Client: The target is a HAD family hydrolase from a Chloroflexota bacterium: MNVFFDVDYTILAMDGSLRPRTHEVFQEIKDRGHDLYIWSGVGLRHAEVRQHKLEPYVSDIFVKPLGKFETALTTLRIPVTPDFVIDDYPEIVYAFGGFAVKAYYLPNLLDRELDKVLQAILDFAAEGHSSDPGYCAKHNPS

The starting minibinder is: QSFSAEELIEILAQAAKEMKDEFYRFMARIAANAPDGSSSARDEARLRSREYLRQRRRLRQAYRRLIRQQ

Predicted starting complex, target first:
Amino acid sequence: MNVFFDVDYTILAMDGSLRPRTHEVFQEIKDRGHDLYIWSGVGLRHAEVRQHKLEPYVSDIFVKPLGKFETALTTLRIPVTPDFVIDDYPEIVYAFGGFAVKAYYLPNLLDRELDKVLQAILDFAAEGHSSDPGYCAKHNPS
Amino acid sequence: QSFSAEELIEILAQAAKEMKDEFYRFMARIAANAPDGSSSARDEARLRSREYLRQRRRLRQAYRRLIRQQ
Repeated sequence: MNVFFDVDYTILAMDGSLRPRTHEVFQEIKDRGHDLYIWSGVGLRHAEVRQHKLEPYVSDIFVKPLGKFETALTTLRIPVTPDFVIDDYPEIVYAFGGFAVKAYYLPNLLDRELDKVLQAILDFAAEGHSSDPGYCAKHNPS
Repeated sequence: QSFSAEELIEILAQAAKEMKDEFYRFMARIAANAPDGSSSARDEARLRSREYLRQRRRLRQAYRRLIRQQ
């Protein structure tokens, strides 16, 4: 499964520090046989991935679409279809399906939001959905 | 100083949220209104992204100064 993580306020606080449990959750996603990608609306975030030693987990890095999601992958030349998106911006989560996290603005060593993300990924992979309130099924226009 | 350190930290967090929301609204508007492959839309997006990154850097610096004073 292709799992896409946003950077700012999803895994990094406003001071650039890493959200608790990022390494452990990324390792578990990889161990379960999923491919993990990083994307951001401000550009390619190779420096932050390297700074926080996330390279072992990350299959590729892309620029994130911020609108026009129906054509976004083609426009941005993203050759991978997101199966599960983790982001504090609900509209992209609604567009692709995934988990809308509580935004991580201030460093908090007790934050465990990413453990909820991991469980939702496992439930989605096994069952096609999750009961967690942060889980959003991909929007299908009716 | 009329605000406690805790109040100032929350003001900075709210500012971070507002800056991100404003940036996302701008970028979503460009995406909705511009023809695919428009060079002027790409230039606008690039300039706004640079300004957003400057604002975010200034917020990070303000946060770090506040924490050092504690």

Consultant: All structures and binding outcomes here are computed predictions, with nothing measured in an assay.

Client: If we introduce M27P, should we expect the binder to improve?

Consultant: No, expect a large decline. Binder M27, in helix 1, rests against target L66. Proline loses that contact and probably distorts the helix. The binder's contacts with target G67 and K68 also suffer, despite a new salt bridge to target E91.

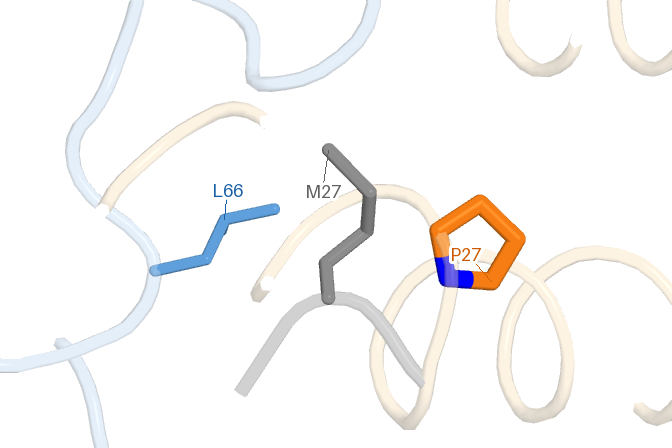
M27P beside target L66, with the old side chain gray, the new one orange and target residues blue. Here and below, any dashes link polar atoms that lie close in one sampled model; the discussion ignores those that don't recur across predictions.

Client: Does A13F/A28M/R56F/Y63I leave binding unchanged?

Consultant: No, predicted binding drops sharply. In the parent sequence, A13 touches target L106, A28 grazes target L66, R56 pairs with target D8, and Y63 covers target M14, D15, L106 and P107. The mutant has no reliable docked position, so no single mutation can be blamed.

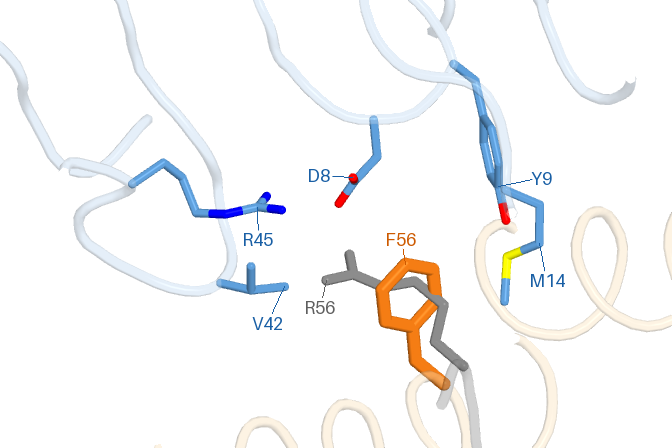
R56F with target D8, Y9, M14, V42 and R45.

Client: How does F23Y change binding?

Consultant: It is predicted to boost binding. F23, in helix 1, lies against target V42 and L66. Tyrosine keeps the L66 contact and hydrogen bonds to the target's G41 backbone, so the added hydroxyl probably explains the gain. This becomes the parent sequence.

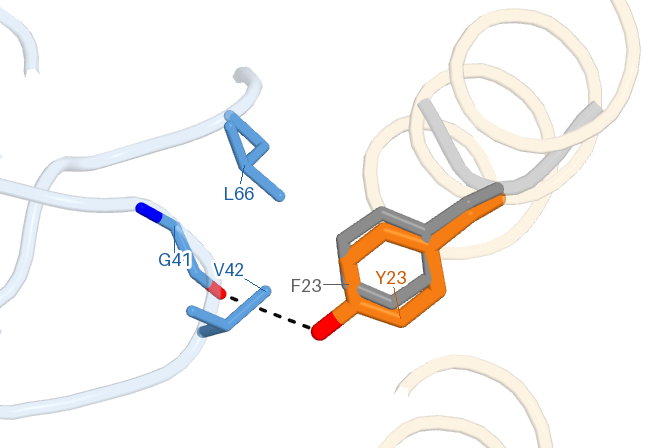
F23Y with target G41, V42 and L66.

Client: Does the R56K mutant retain less affinity than the parent sequence?

Consultant: No, predicted affinity is about the same. At this helix 2 position, either positive side chain forms a salt bridge with target D8 while sitting near the like charge of target R45. R56 stays.

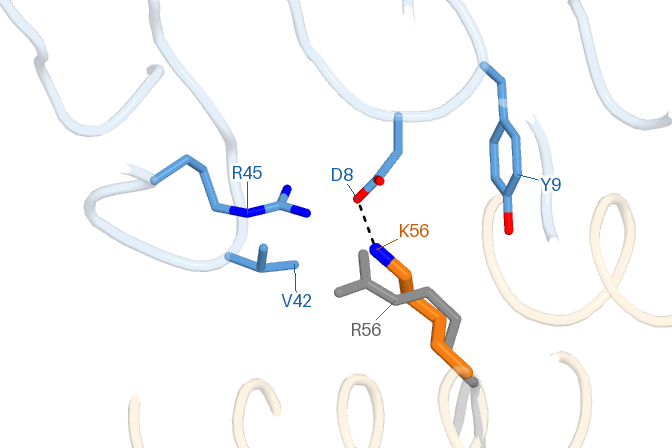
R56K with target D8, Y9, V42 and R45.

Client: Would R60K compromise the binder's hold?

Consultant: Unlikely; the modelled hold hardly changes. Lysine leans on target D15 as arginine does, suggesting that either long, positive side chain serves. We keep R60.

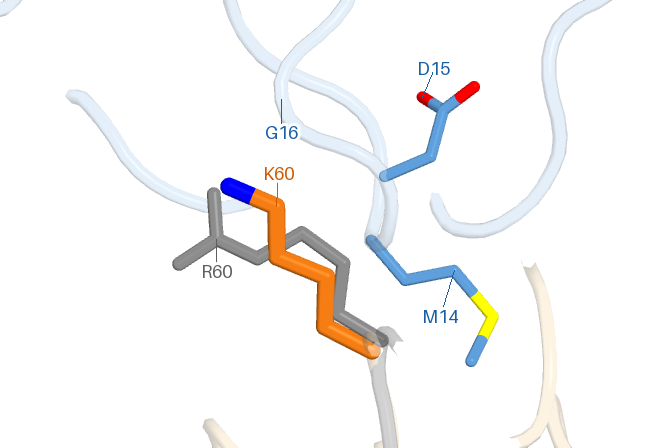
R60K with target M14, D15 and G16.

Client: Should we expect an improvement from K20F/Y23E?

Consultant: No, expect a steep decline, with no dependable pose. The mutant gives up K20's salt bridge to target D88 and Y23's ring against target L66. Removing a positive charge and adding a negative one near the target's aspartates may be unfavorable, but the effects cannot be separated.

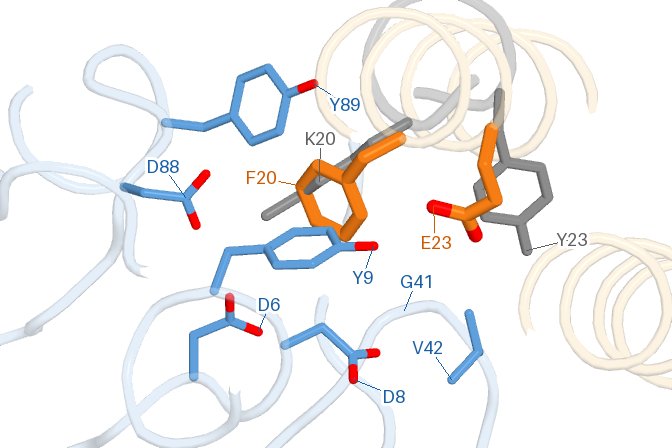
K20F/Y23E with target D6, D8, Y9, G41, V42, D88 and Y89.

Client: Is binding unchanged with L53Q/Y63F?

Consultant: Yes, essentially unchanged in the prediction. Q53 preserves leucine's contact with target V42 and adds a hydrogen bond to its backbone. F63 still covers target M14, D15 and P107, but loses L106. The effects may be small or may cancel, and neither mutation is kept.

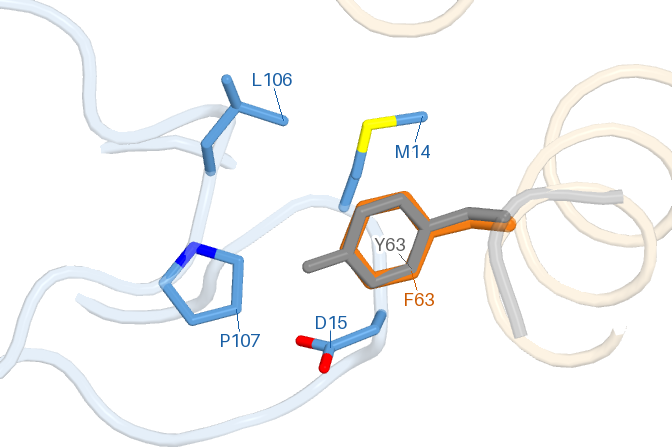
Y63F with target M14, D15, L106 and P107.

Client: Briefly, what does L59F do to binding?

Consultant: It severely erodes predicted binding. Both side chains touch target M14 from helix 2, but the distant salt bridge between binder D36 and target K68 disappears. The bulkier ring may shift the binder, though the local contacts don't explain the loss.

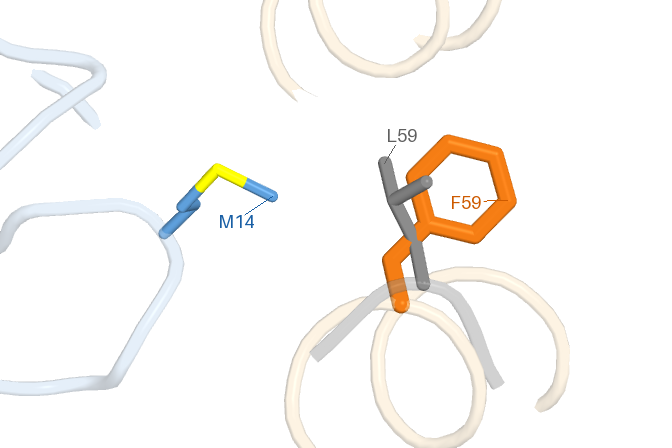
L59F beside target M14.

Client: Does L12W/A16E/D36N/R56E have less affinity than the parent sequence?

Consultant: Yes, far less is predicted, and its placement is uncertain. In the parent sequence, L12 skims target M14, A16 meets target Y105, and D36 and R56 pair with target K68 and D8. Both charge pairs are removed, and E56 could repel D8, but no mutation is isolated.

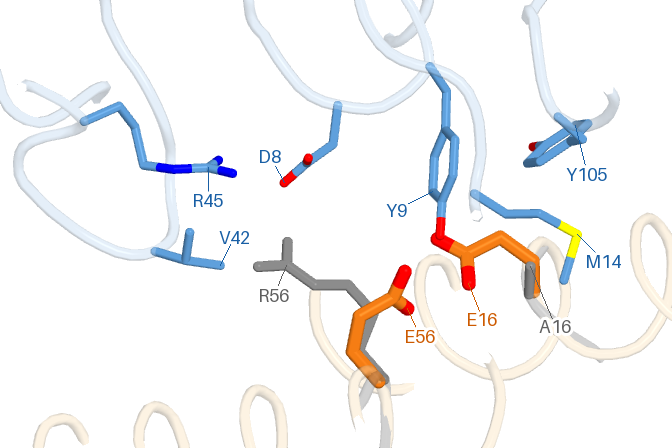
R56E and A16E, laid onto the parent sequence's pose, with target D8, Y9, M14, V42, R45 and Y105.

Client: Is L12E likely to weaken the hold?

Consultant: Yes, a weaker hold is predicted. Leucine and glutamate both only brush target M14, while binder D36 loses its salt bridge to target K68. A charge may suit this greasy neighbor poorly, but the contacts offer little explanation.

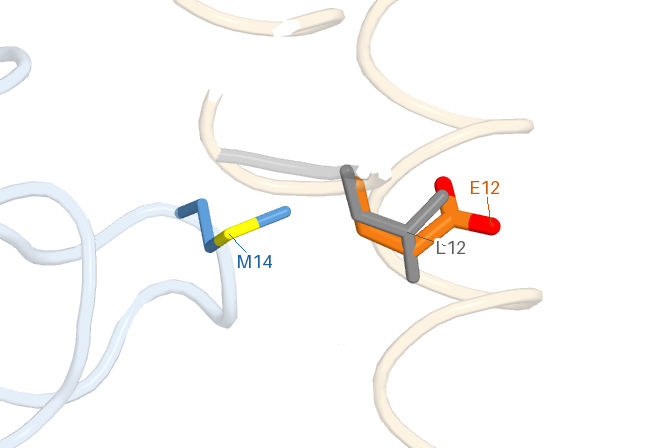
L12E beside target M14.

Client: If we introduce A16D, should the binder improve?

Consultant: No, expect a large decline. Alanine fits against target Y105, whereas aspartate contacts target Y9 and M14, hydrogen bonding to Y9. In helix 2, binder R60 loses target D15 and binder Y63 loses target P107. I infer that a larger, charged residue here unsettles how both helices sit.

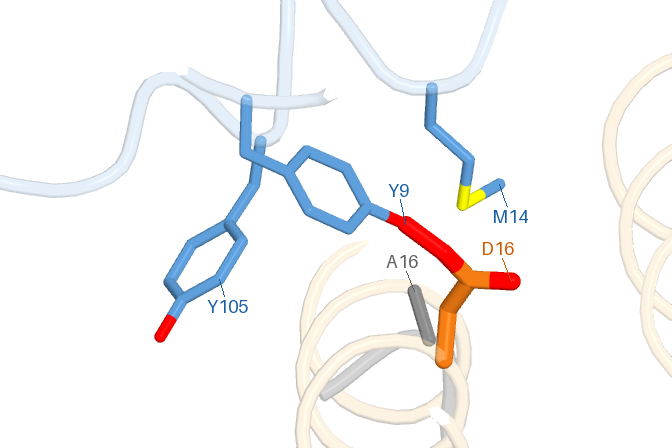
A16D with target Y9, M14 and Y105.

Client: Does A16Y/Y23F leave binding as it is?

Consultant: No, computed binding falls a long way. Y16 trades target Y105 for Y9 and M14, hydrogen bonding to the M14 backbone, while binder L59 loses M14. F23 touches target G41, V42 and L66 but cannot hydrogen bond to G41. Crowding at 16 and undoing the earlier gain could both contribute.

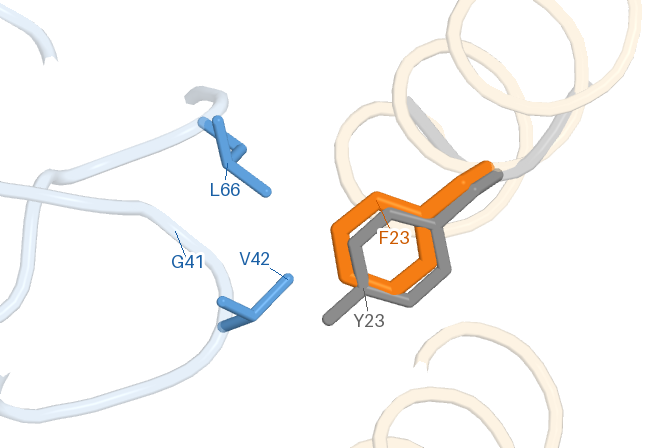
Y23F with target G41, V42 and L66.

Client: Explain how E10Q/A32D affects binding.

Consultant: It strengthens predicted binding. Binder position 10 only grazes target L106 either way. A32 has no lasting contact, but D32 hydrogen bonds to the target's K68 backbone. That is a plausible source of the gain, although Q10 may contribute. Both join the parent sequence.

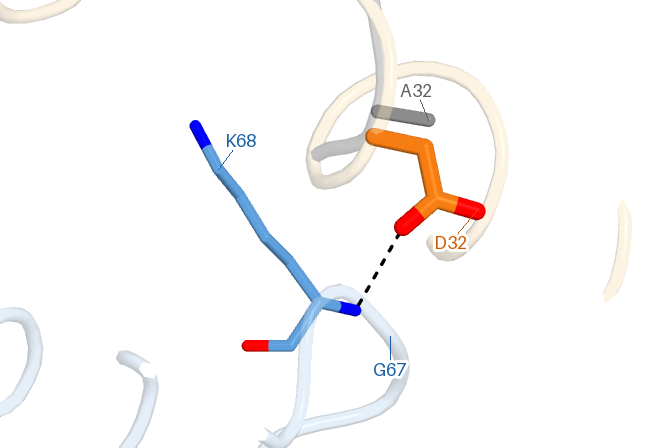
A32D with target G67 and K68.

Client: Does I9K/D21E/A31I/S49T retain less affinity than that parent sequence?

Consultant: No, it is predicted to hold more. I31 extends alanine's contact with target G67 to L66 and K68, and T49 settles onto target V42, which serine only skims. K9 keeps isoleucine's contact with target L106, and E21 just reaches target Y89. Binder L12, A13 and A16 also gain packing against target M14, Y105 and Y9, respectively. A closer fit probably helps, but the credit cannot be divided. All four carry forward.

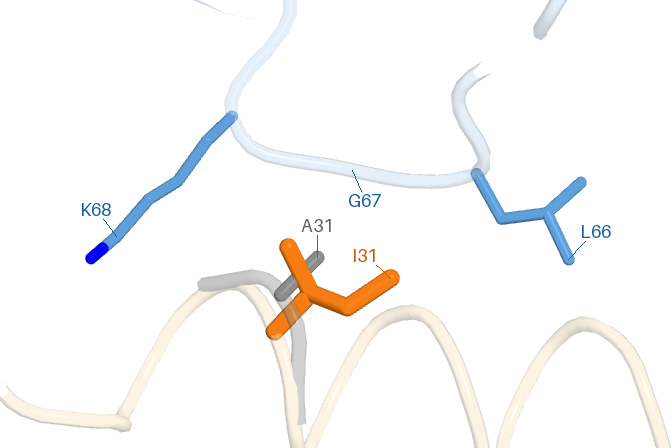
A31I with target L66, G67 and K68.

Client: Would R56F alone compromise the hold?

Consultant: Unlikely; the predicted hold stays about the same. Phenylalanine gives up the salt bridge to target D8 but lies against D8 and Y9, and places no charge near target R45. These changes may balance, so the salt bridge appears replaceable. R56 remains.

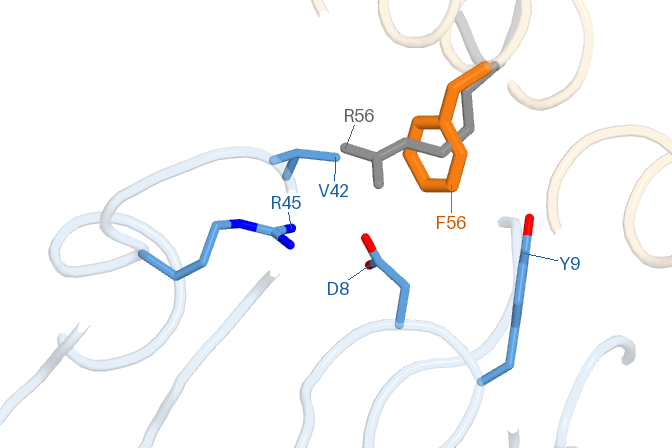
R56F with target D8, Y9, V42 and R45.

Client: Should we expect K20F/R60Y to improve the binder?

Consultant: No, expect a major decline. F20 still touches target Y9 but loses lysine's salt bridges to target D6 and D88 and its hydrogen bond to the D8 backbone. Y60 keeps the contact with target D15, hydrogen bonds to it and reaches M14. Leaving the aspartates unpaired is the likelier cause, though K20F never appears alone.

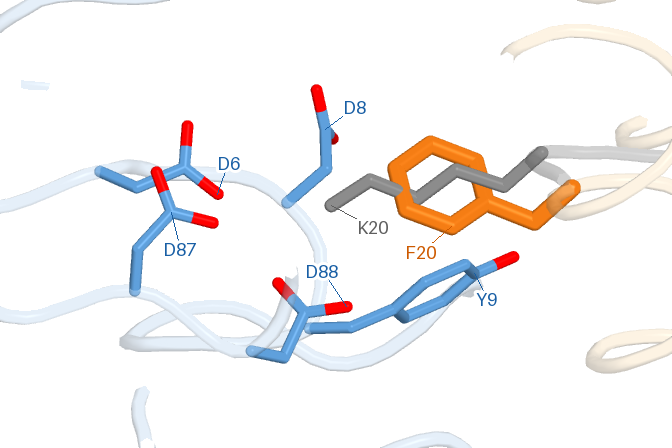
K20F with target D6, D8, Y9, D87 and D88.

Client: Does D32N leave binding unchanged?

Consultant: Yes, predicted binding is much the same, although binder Y23 slips off target L66. Asparagine preserves the hydrogen bond to the target's K68 backbone, suggesting that the negative charge is unnecessary. We keep D32.

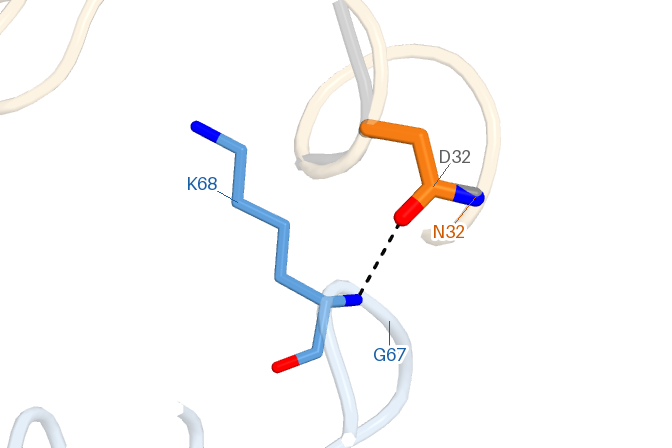
D32N with target G67 and K68.

Client: What does A13F/Y63R do to binding?

Consultant: It greatly erodes predicted binding. F13 keeps target Y105 but loses L106. R63 retains target M14 and gains a salt bridge to D15, but loses L106 and P107. Binder K20 also parts from target D6 and the D8 backbone. Poorer packing around L106 may be responsible, through either mutation or both.

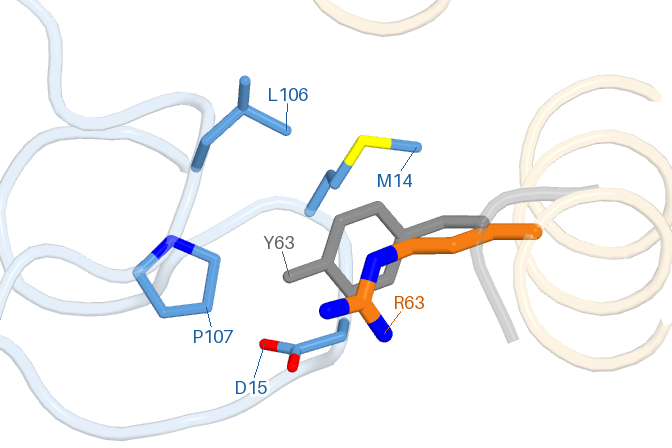
Y63R with target M14, D15, L106 and P107.

Client: Which design is best overall?

Consultant: The one carrying I9K/E10Q/D21E/F23Y/A31I/A32D/S49T, which has a confidently modelled interface and is predicted to bind far better than the start: QSFSAEELKQILAQAAKEMKEEYYRFMARIIDNAPDGSSSARDEARLRTREYLRQRRRLRQAYRRLIRQQ

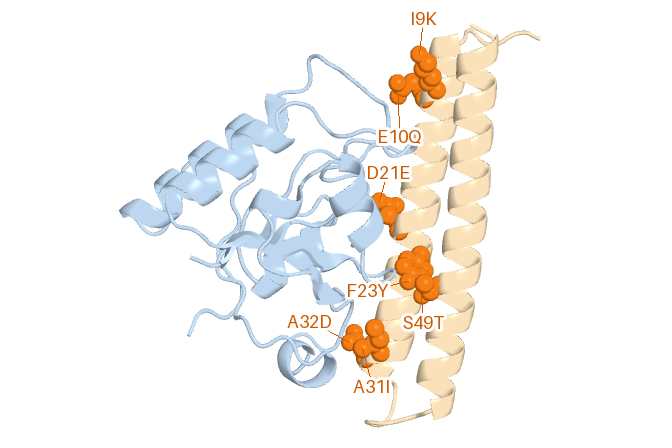
The whole final complex, with the target pale blue, the binder pale orange and side chains that differ from the start as orange spheres.

Client: What does this target want from a binder?

Consultant: The predictions favor a helical binder spanning the target's loops, with lysine at 20 reaching target D6 and D88. Around target L66, they favor Y23, Y24, M27 and I31. Tyrosine beats phenylalanine at 23, although its G41 hydrogen bond is not seen in the final model.

Target K68 takes a hydrogen-bonding aspartate or asparagine at binder 32 and a salt bridge from D36, a link that several weaker mutants lose. Binder T49, Y52 and L53 cover target V42. Near target M14 and Y105 through P107, the predictions favor leucines at 12 and 59, small residues at 13 and 16, and an aromatic ring at 63. There is more freedom at 56, which accepts arginine, lysine or phenylalanine, and at 60, which accepts arginine or lysine.

They argue against proline at 27, acids at 12 or 16, and phenylalanine at 59. On evidence from combined mutations only, they also disfavor bulky rings at 13, 16 or 20. A new hydrogen bond or salt bridge does not guarantee better predicted binding when existing contacts are displaced.